A minibinder against ketosteroid isomerase from Larkinella

We start with a helical minibinder of 68 residues that lays its first helix across the target, ketosteroid isomerase from Larkinella, while its third helix leans on a target loop. All the structures are computed, and every effect comes from comparing predicted interfaces, with nothing measured.

Here is the target: MDRHVDYLKLLHRAYEAFNARDIDSVLALMHPDVAWPNGWEGGYVQGHDAVRDYWTRQWQQLDPRVTPVSFHLRPGGEIEVDVHQFVKDREGNVVADSHVKHIYTLENGKIRTMVIE

And here is the starting design: KPEYSLAELEQMMIFLKAMFNKFKKEFREYRAQGYSAEEAIDIIMKSESFKKYQRIFSKVSRQLALYQ

Predicted structure:
């Protein structure tokens, strides 16, 4: 089985779980030392507890829907995902309807880092 | 030399938009409760949420200026 097919399936599951607000399922796909971008303050949060805290706080302010549109393998081994983000605030106002790139590295079959480009 | 990419700053601006809309809603709510405009603004500006909003807004503005 092509390892990249397995990673694509993993990433699809991660987006589905995130959109379902199923934090436990998303974290189960992440390395214990995952580095995830803090889209509110800048910089990164590290590890499962920090990611859970960040997303819980994010969802108090935002209602994001993130849809992977295409996947590409970069020469360095990273996986590039073109993502449509449709984001509302808590009053239902659209505050984003745009595309963003999510760049993943994986380690031991788990998400190790994500970078927004 | 910028600390954040344009894409990262754009993500931060999404949060800033949401925070600003929340403060507009809070202002309307205080006014409906009988607070004057001056009283409502004072309460909001003293909040920890608004202070955090100001810090992030200032950081984003400084970082965007580096890309001009």
């Amino acid at each position: 089985m092509d390892r990249h097919v397995d990673y694509l399936k993993l990433l699809h599951r991660a987006y589905e779980a995130f959109n379902a607000r199923d934090i436990d399922s998303v974290l189960a796909l992440m390395h214990p030392d995952v580095a995830w971008p803090n889209g509110w303050e800048g910089g990164y949060v590290q590890g499962h507890d920090a990611v859970r805290d960040y997303w819980t706080r994010q969802w108090q302010q935002l209602d994001p829907r993130v849809t992977p549109v295409s996947f590409h393998l970069r020469p360095g081994g990273e996986i590039e995902v073109d993502v449509h983000q449709f984001v509302k605030d808590r009053e239902g106002n659209v505050v984003a309807d745009s595309h963003v790139k999510h760049i993943y590295t994986l380690e031991n079959g788990k998400i190790r880092t994500m970078v927004i480009e | 030399k910028p600390e954040y990419s344009l894409a990262e700053l754009e993500q931060m601006m999404i949060f800033l938009k949401a925070m600003f809309n929340k403060f507009k809603k809070e202002f309307r709510e205080y006014r409906a409760q009988g607070y004057s405009a001056e009283e409502a603004i004072d309460i909001i500006m003293k909040s920890e949420s608004f202070k955090k909003y100001q810090r992030i807004f200032s950081k984003v503005s400084r970082q965007l200026a580096l890309y001009q």

At the centre, the binder's F15 sits among the target's G39, W40, Y54, Q58 and L62. Nearby, binder Q11 hydrogen bonds to target Q85, and the backbone of binder M12 pairs with that of target G39. Binder K52, I56 and K59, on the third helix, gather around the loop carrying target W40 and E41. Each mutant we look at is made from the best design so far.

The first replacement, F15M, is predicted to reduce affinity compared with the starting design. Methionine keeps the target's W40, Q58 and L62 and adds Q61, but loses G39 and Y54. A slim, flexible chain probably fills this site less well than a broad ring. We keep phenylalanine.

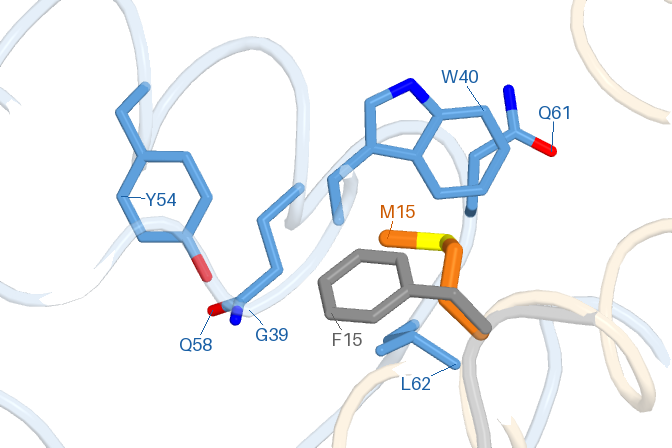
F15M, with the old side chain in gray, the new one in orange, and target residues including W40, Y54 and L62 in blue. Only one of the repeated predictions is pictured each time, with dashes for its possible hydrogen bonds; a bond that most other predictions lack is treated as absent in the text.

With Y4F introduced, predicted affinity falls sharply. The tyrosine rests against target G42, whereas the mutant cannot be placed reliably on the target. Only a hydroxyl is removed, and the old contact does not explain so large an effect. Tyrosine stays.

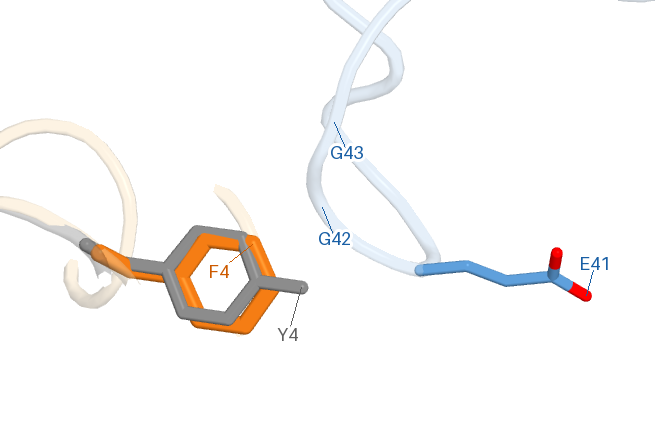
Y4F beside target E41, G42 and G43.

For binding to the target, M12V is computed to be strongly detrimental. Besides its backbone bond, methionine lies along target W40, E41 and G42; with valine, no dependable arrangement emerges. Valine is shorter, branches near the backbone and is less at home in a helix, any of which might matter. We leave it behind.

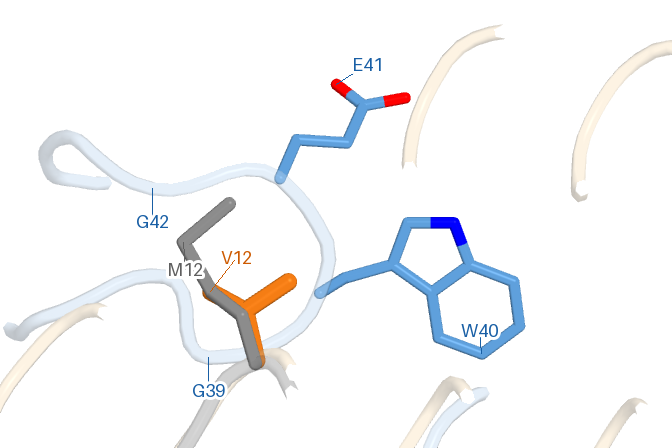
M12V with target G39, W40, E41 and G42.

A18T, compared with the best design so far, is predicted to reduce affinity greatly. Alanine's methyl group meets target L62, and with threonine the binder's placement becomes uncertain. There may be too little room for a larger, partly polar side chain. The starting design stands.

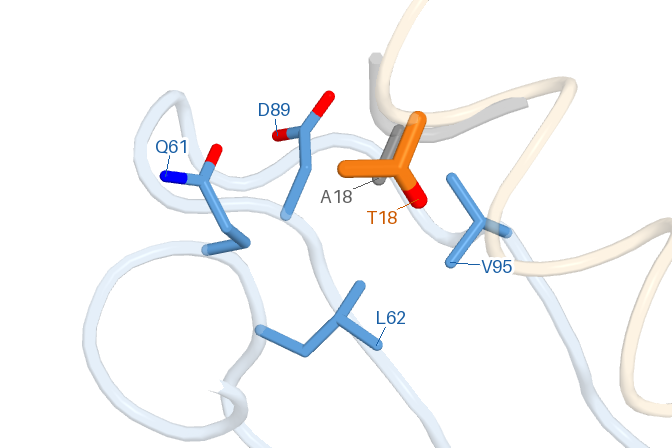
A18T among target Q61, L62, D89 and V95.

With D42K+S49E introduced, modelled affinity falls. Binder position 42 has no lasting target contact either way, the new glutamate just grazes target Q61, and binder L16 gains contact with target W40. These contacts do not account for the loss, and neither charge change is kept.

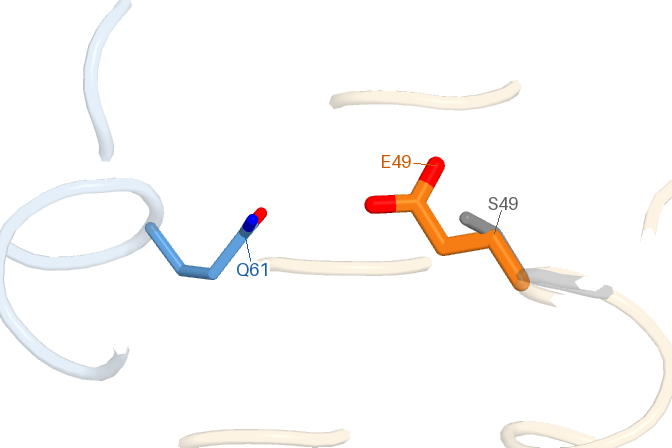
S49E near target Q61.

For binding, E8Q+F15W is predicted to be beneficial. Binder position 8 only brushes target Y44 and I116, before and after. Tryptophan keeps the target's W40, Y54, Q58 and L62 and trades G39 for Q61. Meanwhile binder L16 reaches target W40, and binder M12 leaves target G42. The larger ring plausibly fills the site better, though we cannot separate its effect from that of E8Q. Both replacements go forward.

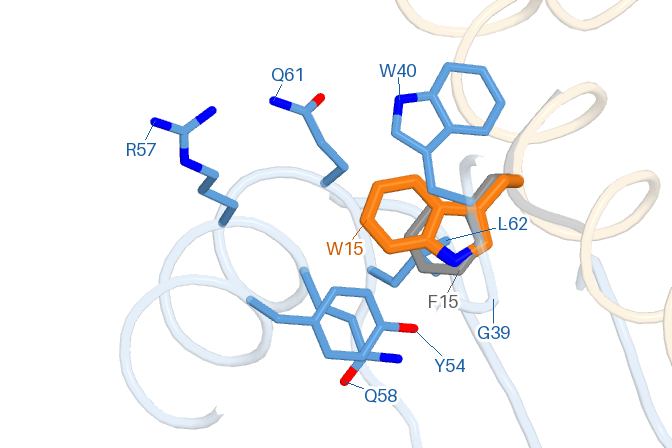
F15W among target residues including W40, Y54, Q58, Q61 and L62.

E29D, compared with that new best design, is expected to enhance affinity. It shortens an acidic side chain on the first helix while keeping the charge. Neither version makes steady contact with the target, so the contacts offer no explanation. We carry it forward too.

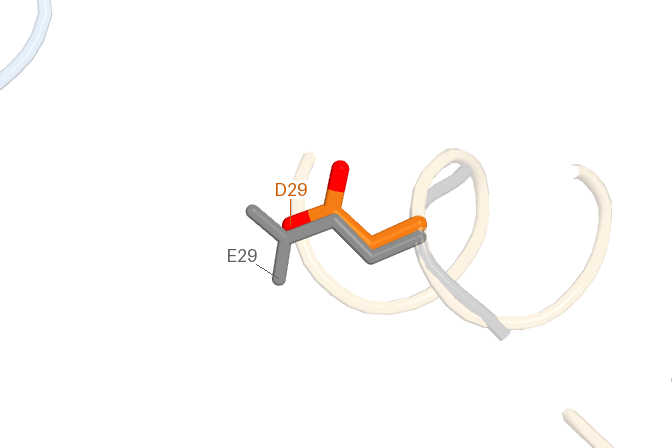
E29D, with no target residue close enough to draw.

With K1S introduced, computed affinity drops. Neither residue engages the target consistently. Elsewhere, binder M12 gains contact with target E41, and binder K52 comes close to target R57. Repulsion between those positive charges might contribute, but that is tentative. Lysine stays.

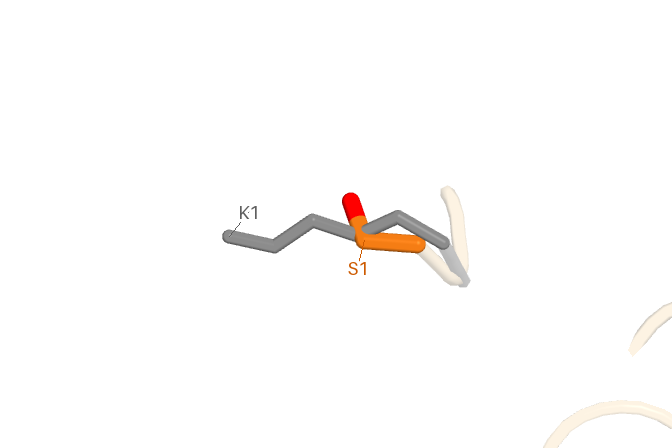
K1S, with no target residue in range.

For binding, A18V+K52Y is predicted to be very detrimental. Valine keeps target L62 and adds V95, while tyrosine swaps the salt bridge to target E41 for a hydrogen bond and loses target W40. Despite some gains elsewhere, binder W15 loses target Y54 and Q58, and binder I14 loses target V87. Valine may prop the helix away from the surface, or the missing charge pair may be responsible. We keep neither.

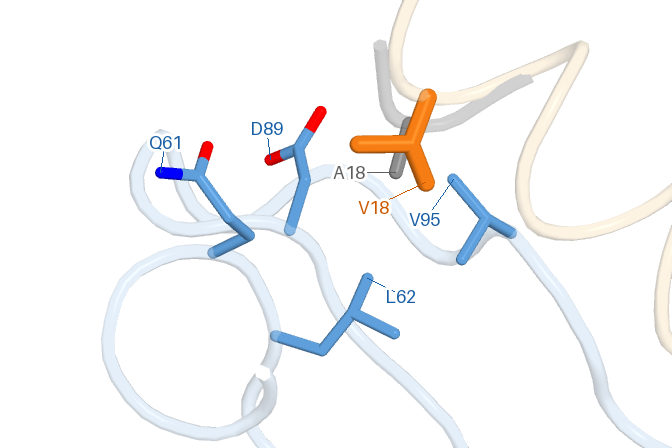
A18V with target Q61, L62, D89 and V95.

A18L+Y53L, set against the best design so far, is expected to weaken binding greatly. Leucine 18 still meets target L62, but binder position 53 loses its faint touch on target W40, and the binder shifts. New contacts form near its N terminus, while binder A7 leaves target E117, binder Q11 leaves target I116, and the backbone bond to target G39 breaks. Crowding at position 18 would fit, although Y53L may contribute. The pair is dropped.

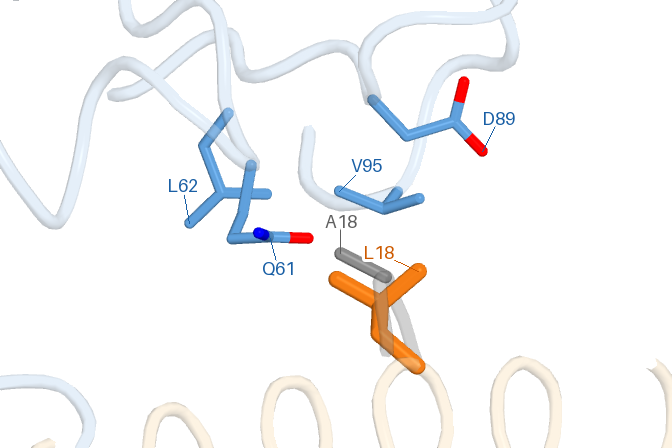
A18L with target Q61, L62, D89 and V95.

With K17L+F57K introduced, predicted affinity holds about steady. Leucine lies against target V95 as lysine did, suggesting that a stretch of hydrocarbon is enough there. Binder position 57 has no persistent target contact in either form. The best design so far is unchanged.

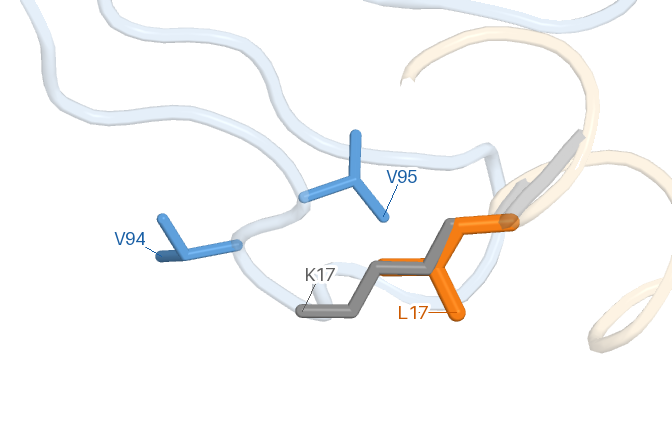
K17L beside target V94 and V95.

For binding, K17L+S61E is modelled as roughly neutral. The contact with target V95 again survives, and binder position 61 stays out of the interface. Binder K52 approaches target R57 here too, so that proximity need not be costly. This pair is not adopted either.

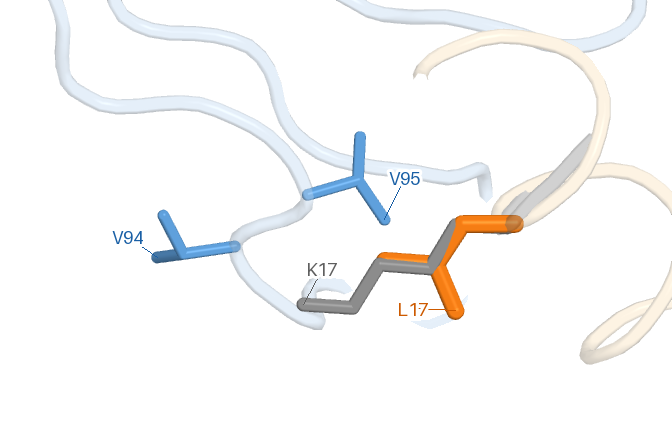
K17L, with target V94 and V95 drawn.

Y4F+I44V, compared with the best design so far, is predicted to roughly preserve affinity. Phenylalanine rests on target G42 as tyrosine did, binder position 44 makes no regular contact, and binder M12 settles against target W40, E41 and G42. Recall that Y4F alone fared very badly in the starting design. The replacements adopted since, or I44V, may make the hydroxyl dispensable. With no clear gain, we leave the pair aside.

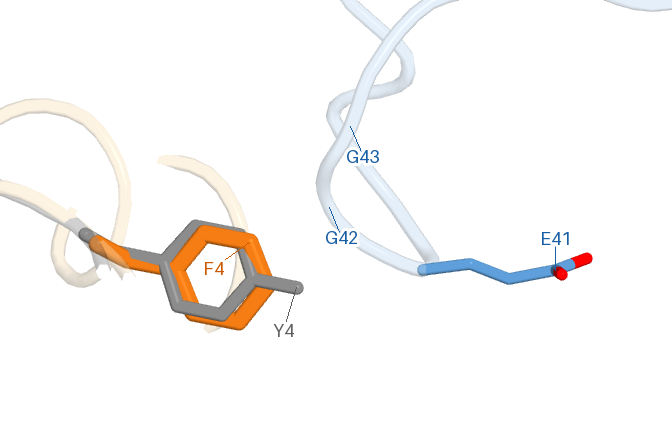
Y4F near target E41, G42 and G43.

With Q11Y+M12Y introduced, expected affinity falls steeply. Tyrosine 11 keeps target I116 and adds G39, but hydrogen bonds to target Q58 in place of Q85. Tyrosine 12 spreads along the target loop and bonds to the backbone of E41 and G42, while the pairing with G39 disappears. Binder W15 also loses target Y54, and binder L16 loses target W40. The bulky rings seem to make their contacts at the expense of the central fit, and we keep neither.

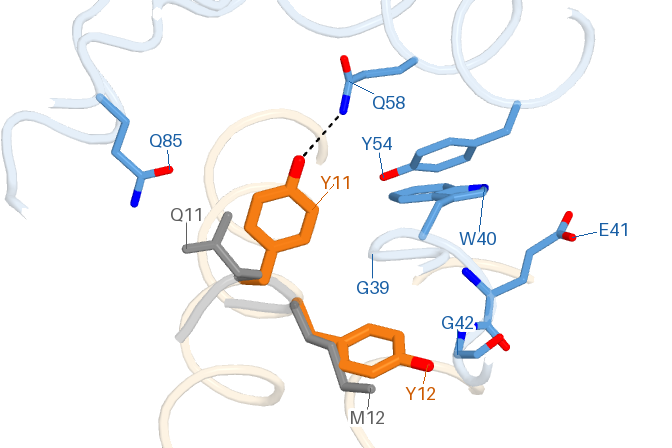
Q11Y+M12Y with target residues including G39, E41, G42, Q58 and Q85.

For binding, Q11I+K59Y is computed to be highly detrimental. Isoleucine touches target G39 and I116, but its side chain cannot hydrogen bond to target Q85. Tyrosine 59 gives up lysine's bond to the backbone of target E41. Binder Y4 gains a bond to target G43, yet binder M12 loses its own to target G39. The lost polar contacts are a likely cause, though we cannot divide the effect between the replacements. Both are discarded.

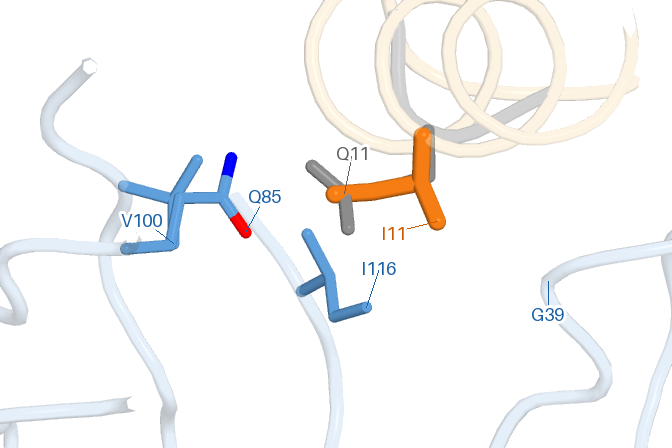
Q11I among target G39, Q85, V100 and I116.

F27A, compared with the best design so far, is predicted to leave affinity about the same. Neither the ring nor the methyl group that replaces it has a lasting target contact, which may be why so large a cut is tolerated. Elsewhere, binder M12 picks up target E41 and G42, with no evident benefit. We keep phenylalanine at 27.

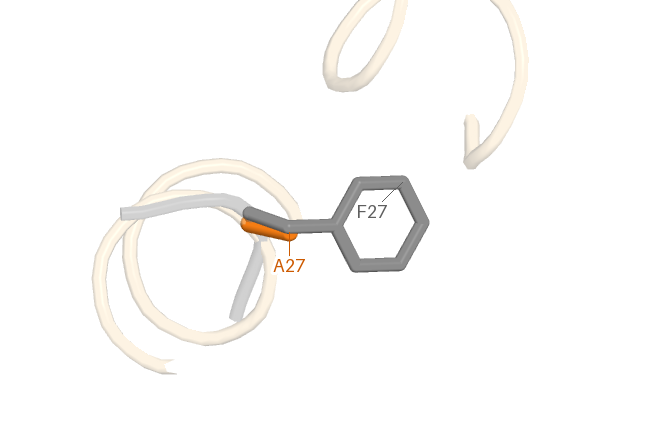
F27A, with no target residue near enough to show.

The best design overall therefore carries E8Q+F15W+E29D. It is predicted to bind far better than the starting design, and its interface is modelled with confidence.

Here is its sequence: KPEYSLAQLEQMMIWLKAMFNKFKKEFRDYRAQGYSAEEAIDIIMKSESFKKYQRIFSKVSRQLALYQ

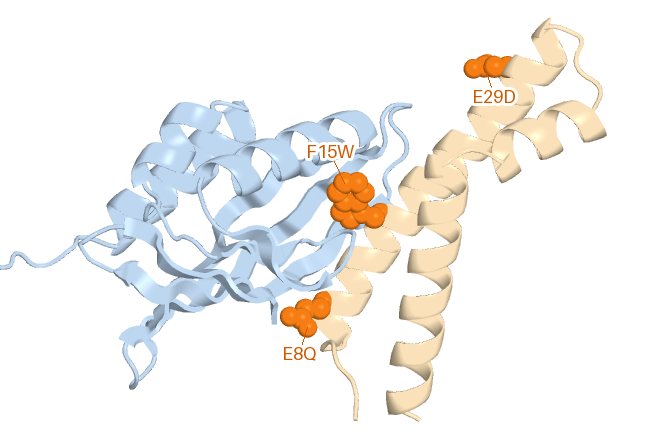
The whole final complex, with the target in pale blue, the binder in pale orange, and the side chains of E8Q+F15W+E29D as orange spheres.

So what does this target want from a binder? The predictions favor a large aromatic at binder position 15, reaching target W40, Y54, Q58 and L62, and a small alanine at 18 against target L62. They favor designs that keep glutamine at 11 for target Q85, methionine at 12 with its backbone paired to target G39, and lysines at 52 and 59 for the side chain and backbone of target E41, though the evidence for 11, 52 and 59 comes only from paired replacements. Binder position 17 appears to accept lysine or leucine, tyrosine is the safer ring at 4, and aspartate is preferred at 29 for reasons the contacts do not reveal. The predictions argue against a slimmer side chain at 15, added bulk at 18, valine at 12, and new contacts that come at the cost of the hydrogen bonds to target Q85 and G39.